# Designing a nanobody against a PARP-type domain

The target was a PARP-type domain-containing protein from Candidatus Rokubacteria bacterium.

Target sequence: MDEDVARQLIHQKLHEGRLPRSRAVDIWVAPGDGQVCDGCGTAIARKQQIVWGIATRDRTSLQFHEDCFQIWDAERLVLAPREPDGGKSPA

Starting nanobody, numbered sequentially along the chain: QVQLQESGGGLVQAGGSLRLSCAASGNIFNIYIMGWYRQAPGKEREFVAAIKTDGSTLYADSVKGRFTISRDNAKNTVYLQMNSLKPEDTAVYYCASGSRYYWGQGTQVTVSS

Here is the predicted structure of the unmutated complex.
């Protein structure tokens, strides 16, 4: 998957409310088995790792490619206002 | 603290079946994913199966189609139904939760040929 395409799709999903903005908890990493990535919408193959988690605020069930998880985690922070110089991250 | 208690291990002939249980107790409010790992002598611990509170499941390729993980959310208990067992399934099976921070003591599964 083209990383720029994945980032744009994840950003769009976040903007549309199709992905949660709260952080993931209860994170598991395991081999994939054809699951559909919540980020890019493509299959997570057996030779790839799947990242499972639960979004804290609405308890949304999450599954991503490893790189899509990293993209989602970064992009959700951009959409959720943060003040790194004196603020604390929202829960 | 979270405690995980496994049960159901034992000795079984190849082709047979066994059902493992894992009950979670204690401060379980942030426990959404529970699963199983296994470790054979001289080998690294390997992922077997996991399940979320919403019923979503995940299986290692080596057990897909033979093992079924299920969950009773009211009892905070996870079950692993193991069918068509093979000698290579012989291992100590561990229950895990809390981003794999909490582990049970393990239950031995031995599959004879």
């Amino acid at each position: 998957m083209d990383e720029d395409v994945a980032r744009q799709l994840i950003h769009q999903k976040l903007h549309e409310g199709r992905l949660p903005r709260s952080r993931a908890v209860d994170i598991w990493v395991a081999p994939g088995d054809g699951q559909v990535c919540d980020g890019c919408g493509t299959a997570i193959a057996r030779k790839q790792q799947i990242v499972w988690g639960i979004a804290t605020r609405d308890r949304t069930s999450l599954q991503f490619h490893e790189d899509c998880f990293q993209i989602w985690d970064a992009e959700r922070l951009v959409l959720a206002p943060r003040e790194p110089d004196g603020g604390k991250s929202p829960a | 603290q979270v405690q995980l208690q496994e049960s159901g291990g034992g000795l079984v002939q190849a082709g047979g079946s066994l059902r493992l249980s894992c009950a979670a107790s204690g401060n379980i409010f942030n426990i959404y994913i529970m699963g199983w790992y296994r470790q054979a002598p001289g080998k690294e611990r390997e992922f077997v199966a996991a399940i979320k509170t919403d019923g979503s499941t995940l299986y290692a390729d080596s057990v897909k189609g033979r093992f079924t993980i299920s969950r009773d959310n009211a009892k905070n208990t996870v079950y692993l139904q193991m069918n068509s067992l093979k000698p290579e399934d012989t291992a100590v099976y561990y229950c895990a939760s809390g981003s794999r921070y909490y582990w049970g003591q393990g239950t031995q599964v031995t599959v004879s040929s």

All structures here were computed, so every effect on binding is a prediction, not a measurement.

## Around the target's tryptophans

In the first design, the binder's Ser56 to Val appeared to compromise predicted binding. The serine, in CDR2, had rested against the target's Trp52. With valine, the nanobody could not be placed reliably, leaving no contacts to explain the loss. The starting sequence remained the running best.

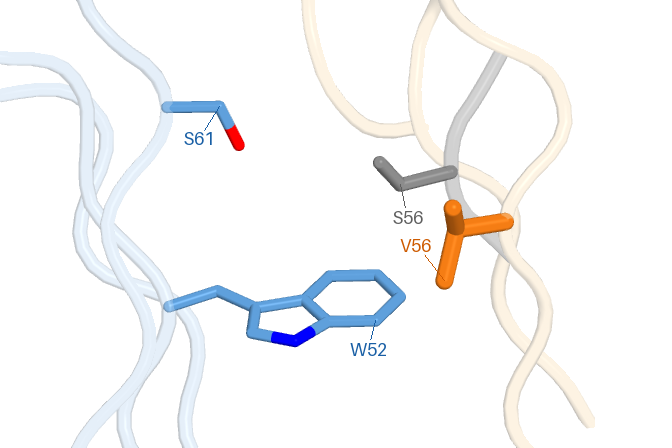
Ser56 to Val near the target's Trp52 and Ser61, with the old side chain gray, the new one orange and target residues blue. Here and below, any dashes link polar atoms that lie close in one sampled model; the description keeps to bonds found in a majority of the models.

When it came to Ile33 to Ser with Arg100 to Gln, modelled binding got better. In CDR1, Ile33 had leaned on the target's Asp26, Trp28 and Trp52. Serine kept the backbone hydrogen bond to Asp26 and added hydrogen bonds to Asp26 and Trp28, although neighboring Tyr32 loosened its hold. Position 100, in CDR3, made no lasting contact either way. The hydroxyl plausibly suited this polar spot, but neither mutation was tested alone. Both entered the running best.

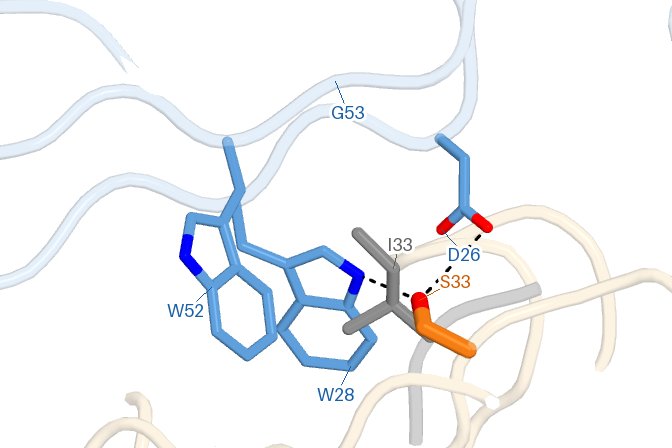
Ile33 to Ser among the target's Asp26, Trp28 and Trp52.

## CDR2 and the target's strands

What Tyr32 to Leu, Asp54 to Ser and Leu58 to Asp did was sharply reduce predicted binding. The binder's Tyr32 and Asp54 had only grazed the target, whereas Leu58 had nestled against its Ala30, Ile50 and Trp52. No dependable complex emerged. A charge on that greasy patch is a likely problem, though the mutations cannot be separated.

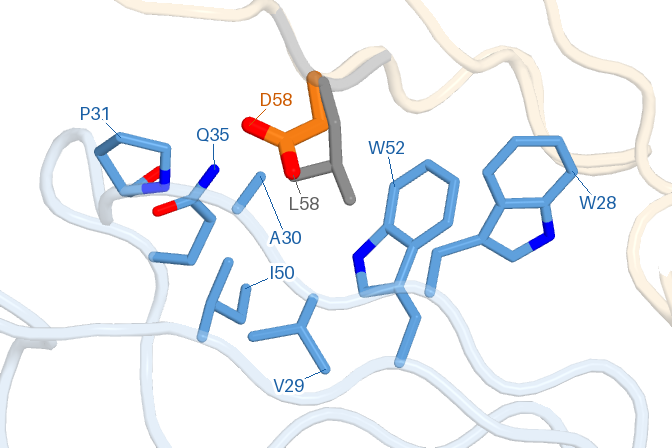
Leu58 to Asp, overlaid on the earlier design's pose, by the target's Ala30, Ile50 and Trp52.

In the model, Asp54 to Arg alone left the binder far worse at binding. Aspartate had brushed the target's Ser61, and arginine found no stable partner. Elsewhere, the binder's Ser33 and Ser99 lost their packing against the target's Trp28, while a few other contacts formed. These shifts do not clearly explain so large a drop.

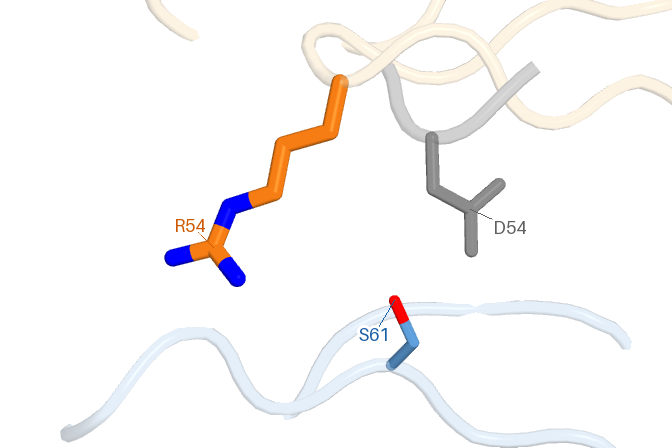
Asp54 to Arg beside the target's Ser61.

Lys52 to Arg with Leu58 to Asn appeared to compromise predicted binding severely. The binder's Lys52 had lain against the target's Trp52 and hydrogen-bonded to its Ser61 and Leu62 backbone. The variant had no trustworthy placement. Arginine's broad tip may have fitted poorly, or polar asparagine may have failed to cover leucine's hydrophobic patch.

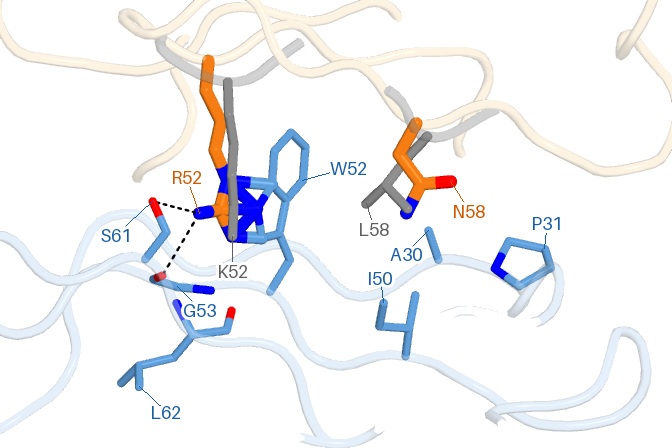
Lys52 to Arg and Leu58 to Asn near the target's Ala30, Ile50, Trp52 and Ser61.

With Ser33 to Gln and Lys52 to Gly, modelled binding got much worse, and the docking became uncertain. Glutamine may have been too long to reproduce serine's hydrogen bonds to the target's Asp26 and Trp28. Glycine, meanwhile, had no side chain to offer the target's Trp52 or Ser61.

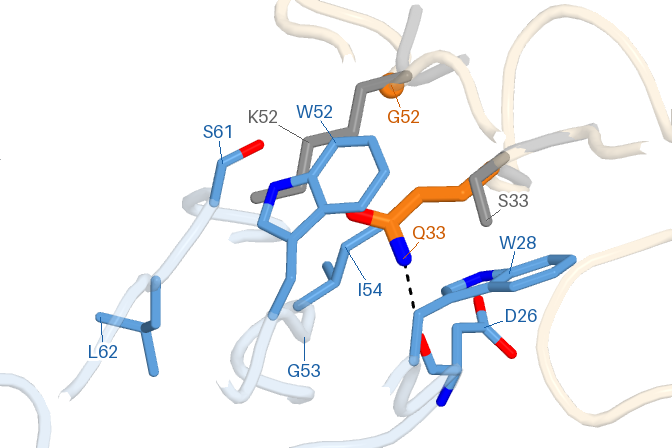
Ser33 to Gln and Lys52 to Gly near the target's Asp26, Trp28, Trp52 and Ser61.

What Ser56 to Thr, Leu58 to Val and Tyr101 to His did was greatly weaken predicted binding, leaving no credible complex. Ser56 had only skimmed the target's Trp52, and CDR3's Tyr101 its Val25 and Asp26. Leu58 had the most to lose, and shorter valine might not have spanned its patch, but none was tested separately here.

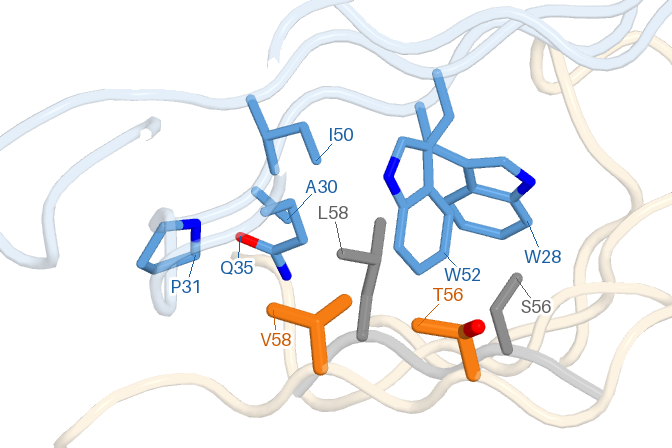
Leu58 to Val and Ser56 to Thr near the target's Ala30, Ile50 and Trp52.

In the model, Ser56 to Val, now made on the running best with Ser33 and Gln100, left the binder worse at binding. Valine sat more fully against the target's Trp52 than serine had, so extra hydrophobic contact was not enough. The contacts do not show why, and serine stayed.

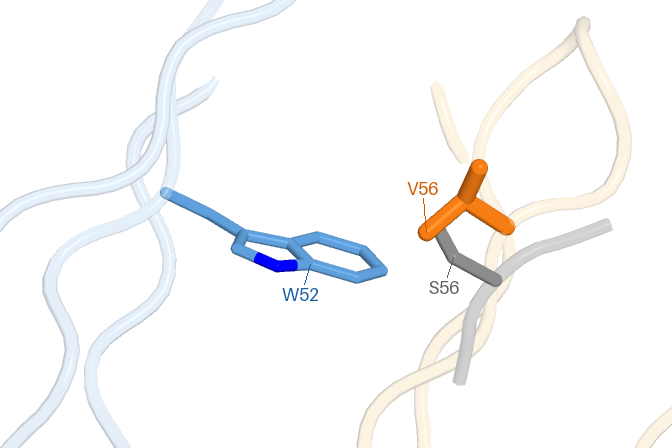
Ser56 to Val beside the target's Trp52.

## The loops facing Asp26 and Arg59

Ile31 to Leu, Ser56 to Ala and Ser99 to Asp together appeared to compromise predicted binding heavily, with no reliable placement. Ile31's backbone had hydrogen-bonded to the target's Arg59, while Ser56 contributed little contact. Ser99 had hydrogen-bonded to the target's Asp26 and Ile27 backbone and touched Trp28. Putting another carboxylate beside Asp26 could have caused repulsion, though that mutation was not isolated.

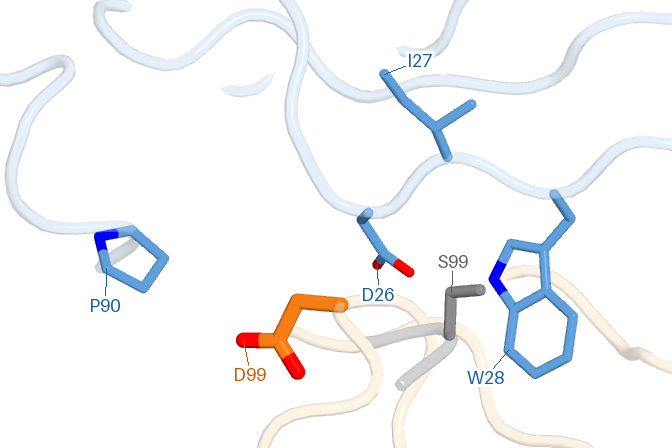
Ser99 to Asp, overlaid on the earlier design's pose, by the target's Asp26, Ile27 and Trp28.

When it came to Tyr32 to Lys, modelled binding got better. Tyrosine had hardly reached the target's Asp26 and Arg59. Lysine made a backbone hydrogen bond to Asp26 and lay against Ile54 and Arg59, despite sharing the latter's positive charge. Its flexible chain may have let CDR1 settle more comfortably. Some hydrogen bonds elsewhere disappeared, but Gln100 gained one to the target's Ile27 backbone. This design became the running best.

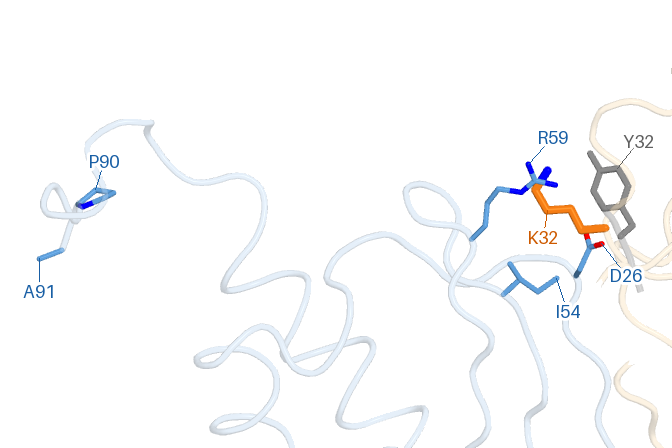
Tyr32 to Lys among the target's Asp26, Ile54 and Arg59.

What Asn30 to Lys, Lys52 to Gln and Asp54 to Arg did was boost predicted binding. The binder's position 30 went from no lasting contact to a light touch on Asp26. Gln52 kept lysine's contacts with the target's Trp52 and Ile54, and its hydrogen bonds to Ser61 and the Gly53 backbone. Arg54 left the edge of Ser61 to lie against the target's Arg59, as arginines can despite their like charges.

Arg54 had fared badly alone in an earlier background, so its effect seems to depend on its neighbors. Perhaps removing the charge at binder position 52 made another one tolerable nearby. All three mutations joined the running best, with no individual credit.

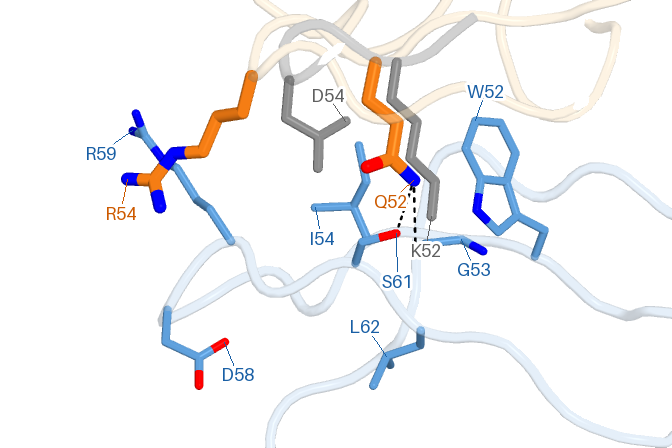
Lys52 to Gln and Asp54 to Arg near the target's Trp52, Ile54, Arg59 and Ser61.

In the model, Ser33 to Gly, Gly35 to Ala and Ser56 to Asn left the binder far worse at binding, without a convincing complex. Glycine removed the hydroxyl that served the target's Asp26 and Trp28. Alanine added bulk where Gly35 had just brushed Trp28, and asparagine replaced a serine that by now hydrogen-bonded to the target's Ser61. Any of these could have mattered.

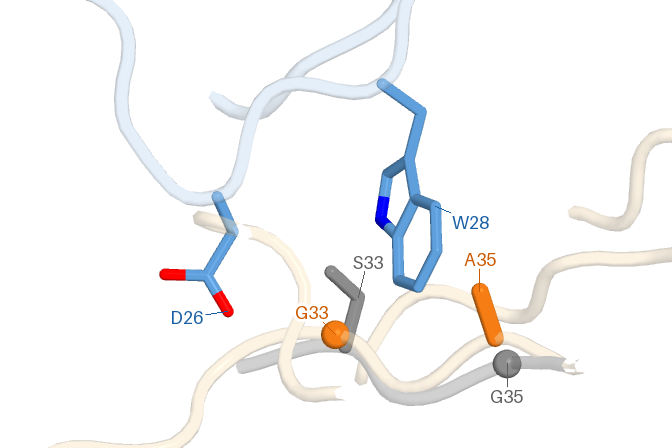
Ser33 to Gly and Gly35 to Ala, overlaid on the earlier design's pose, by the target's Asp26 and Trp28.

## The CDR1 and CDR2 contact patches

Lys32 to Phe appeared to compromise predicted binding severely. Lysine had touched the target's Asp26 and Ile54 and made a backbone hydrogen bond to Asp26, whereas the variant could not be docked with confidence. Since tyrosine had also trailed lysine, a rigid ring may suit this spot less than a flexible, positive chain near the acidic Asp26.

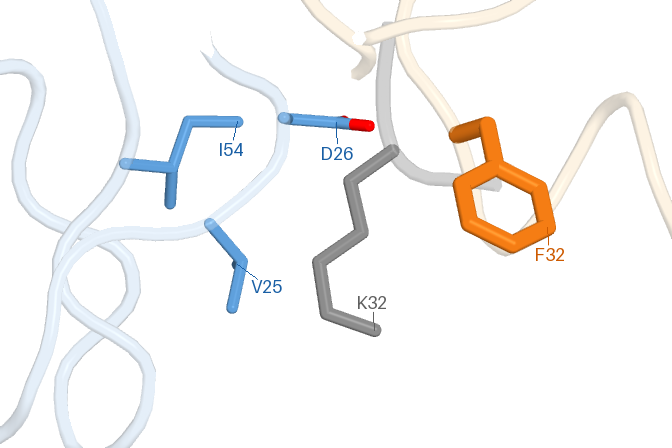
Lys32 to Phe near the target's Val25, Asp26 and Ile54.

As for Leu58 to Phe, modelled binding got much worse. Leucine had fitted against the target's Ile50 and Trp52, and phenylalanine gave no dependable arrangement. Both are hydrophobic, so the patch probably selects for size and shape too, consistent with the losses in designs carrying Asp, Asn or Val here.

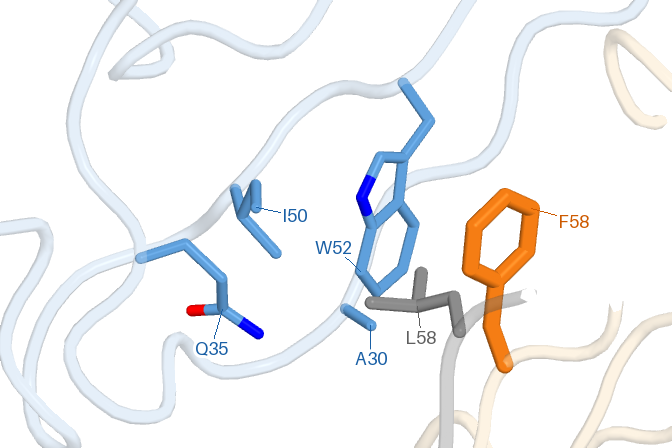
Leu58 to Phe by the target's Ala30, Ile50 and Trp52.

What Ile31 to Val did was leave predicted binding about as it was. Both residues only grazed the target's Asp26, so trimming a methyl group presumably cost little. The running best kept isoleucine.

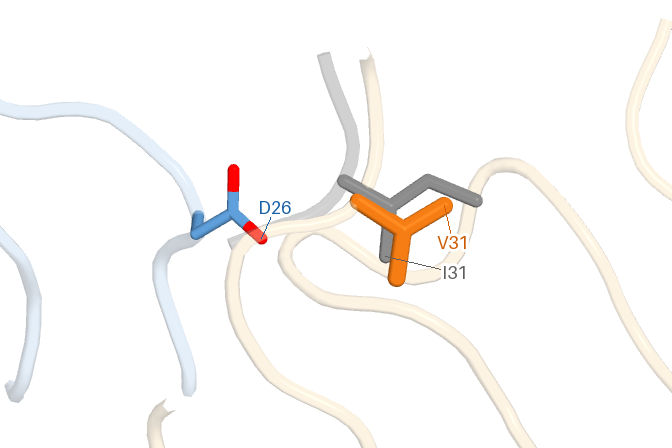
Ile31 to Val beside the target's Asp26.

In the model, Lys32 to Phe with Ser56 to Val left the binder far worse at binding. Phenylalanine lost lysine's backbone hydrogen bond to the target's Asp26 and its contact with Ile54. Valine traded serine's hydrogen bond to the target's Ser61 for contact with Trp52. Each mutation had also lost ground alone, and neither was kept.

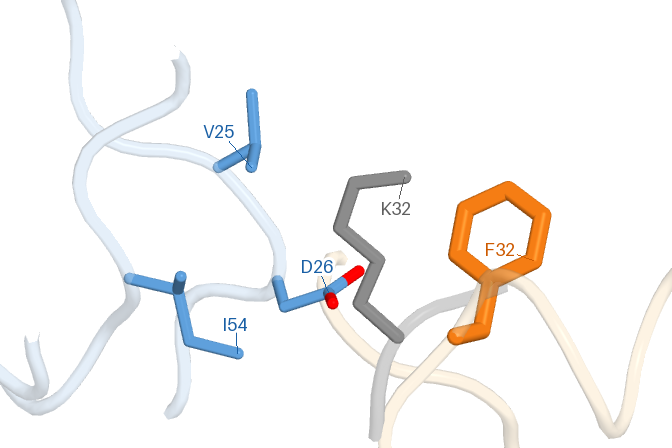
Lys32 to Phe with the target's Val25, Asp26 and Ile54.

## The whole interface

The best design overall carried Asn30 to Lys, Tyr32 to Lys, Ile33 to Ser, Lys52 to Gln, Asp54 to Arg and Arg100 to Gln. It was predicted to bind far better than the start, with a confidently modelled interface.

Final sequence: QVQLQESGGGLVQAGGSLRLSCAASGNIFKIKSMGWYRQAPGKEREFVAAIQTRGSTLYADSVKGRFTISRDNAKNTVYLQMNSLKPEDTAVYYCASGSQYYWGQGTQVTVSS

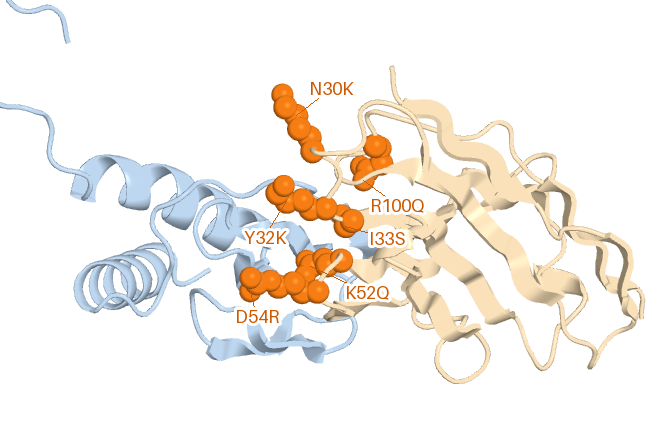
The final complex, with the target pale blue, the binder pale orange and side chains that differ from the start as orange spheres.

Around the target's Asp26 and Trp28, the predictions favor flexible lysine at binder position 32 and small, hydrogen-bonding serine at 33. The binder's Ser99 and Gln100 hydrogen-bonded to the target's Ile27 backbone, while its Tyr37, Phe47, Ala50 and Ala96 surrounded Trp28. Its Asp61 and Lys64 formed salt bridges with the target's Arg46 and Asp33, respectively. Those framework residues and Ala50 and Ala96 were never varied.

Around the target's Trp52, the predictions favor leucine at binder position 58 for hydrophobic fit, serine at 56 to reach the target's Ser61, and a long hydrogen-bonding side chain such as glutamine at 52. Arginine at 54 is supported only alongside Lys30, Lys32 and Gln52.

The predictions argue most clearly against phenylalanine at binder positions 32 or 58 and valine at 56. On evidence from combined mutations, they also discourage acidic residues at 58 or 99 and glycine at 33 or 52. Throughout, they favor fit and well-placed hydrogen bonds over added hydrophobic bulk.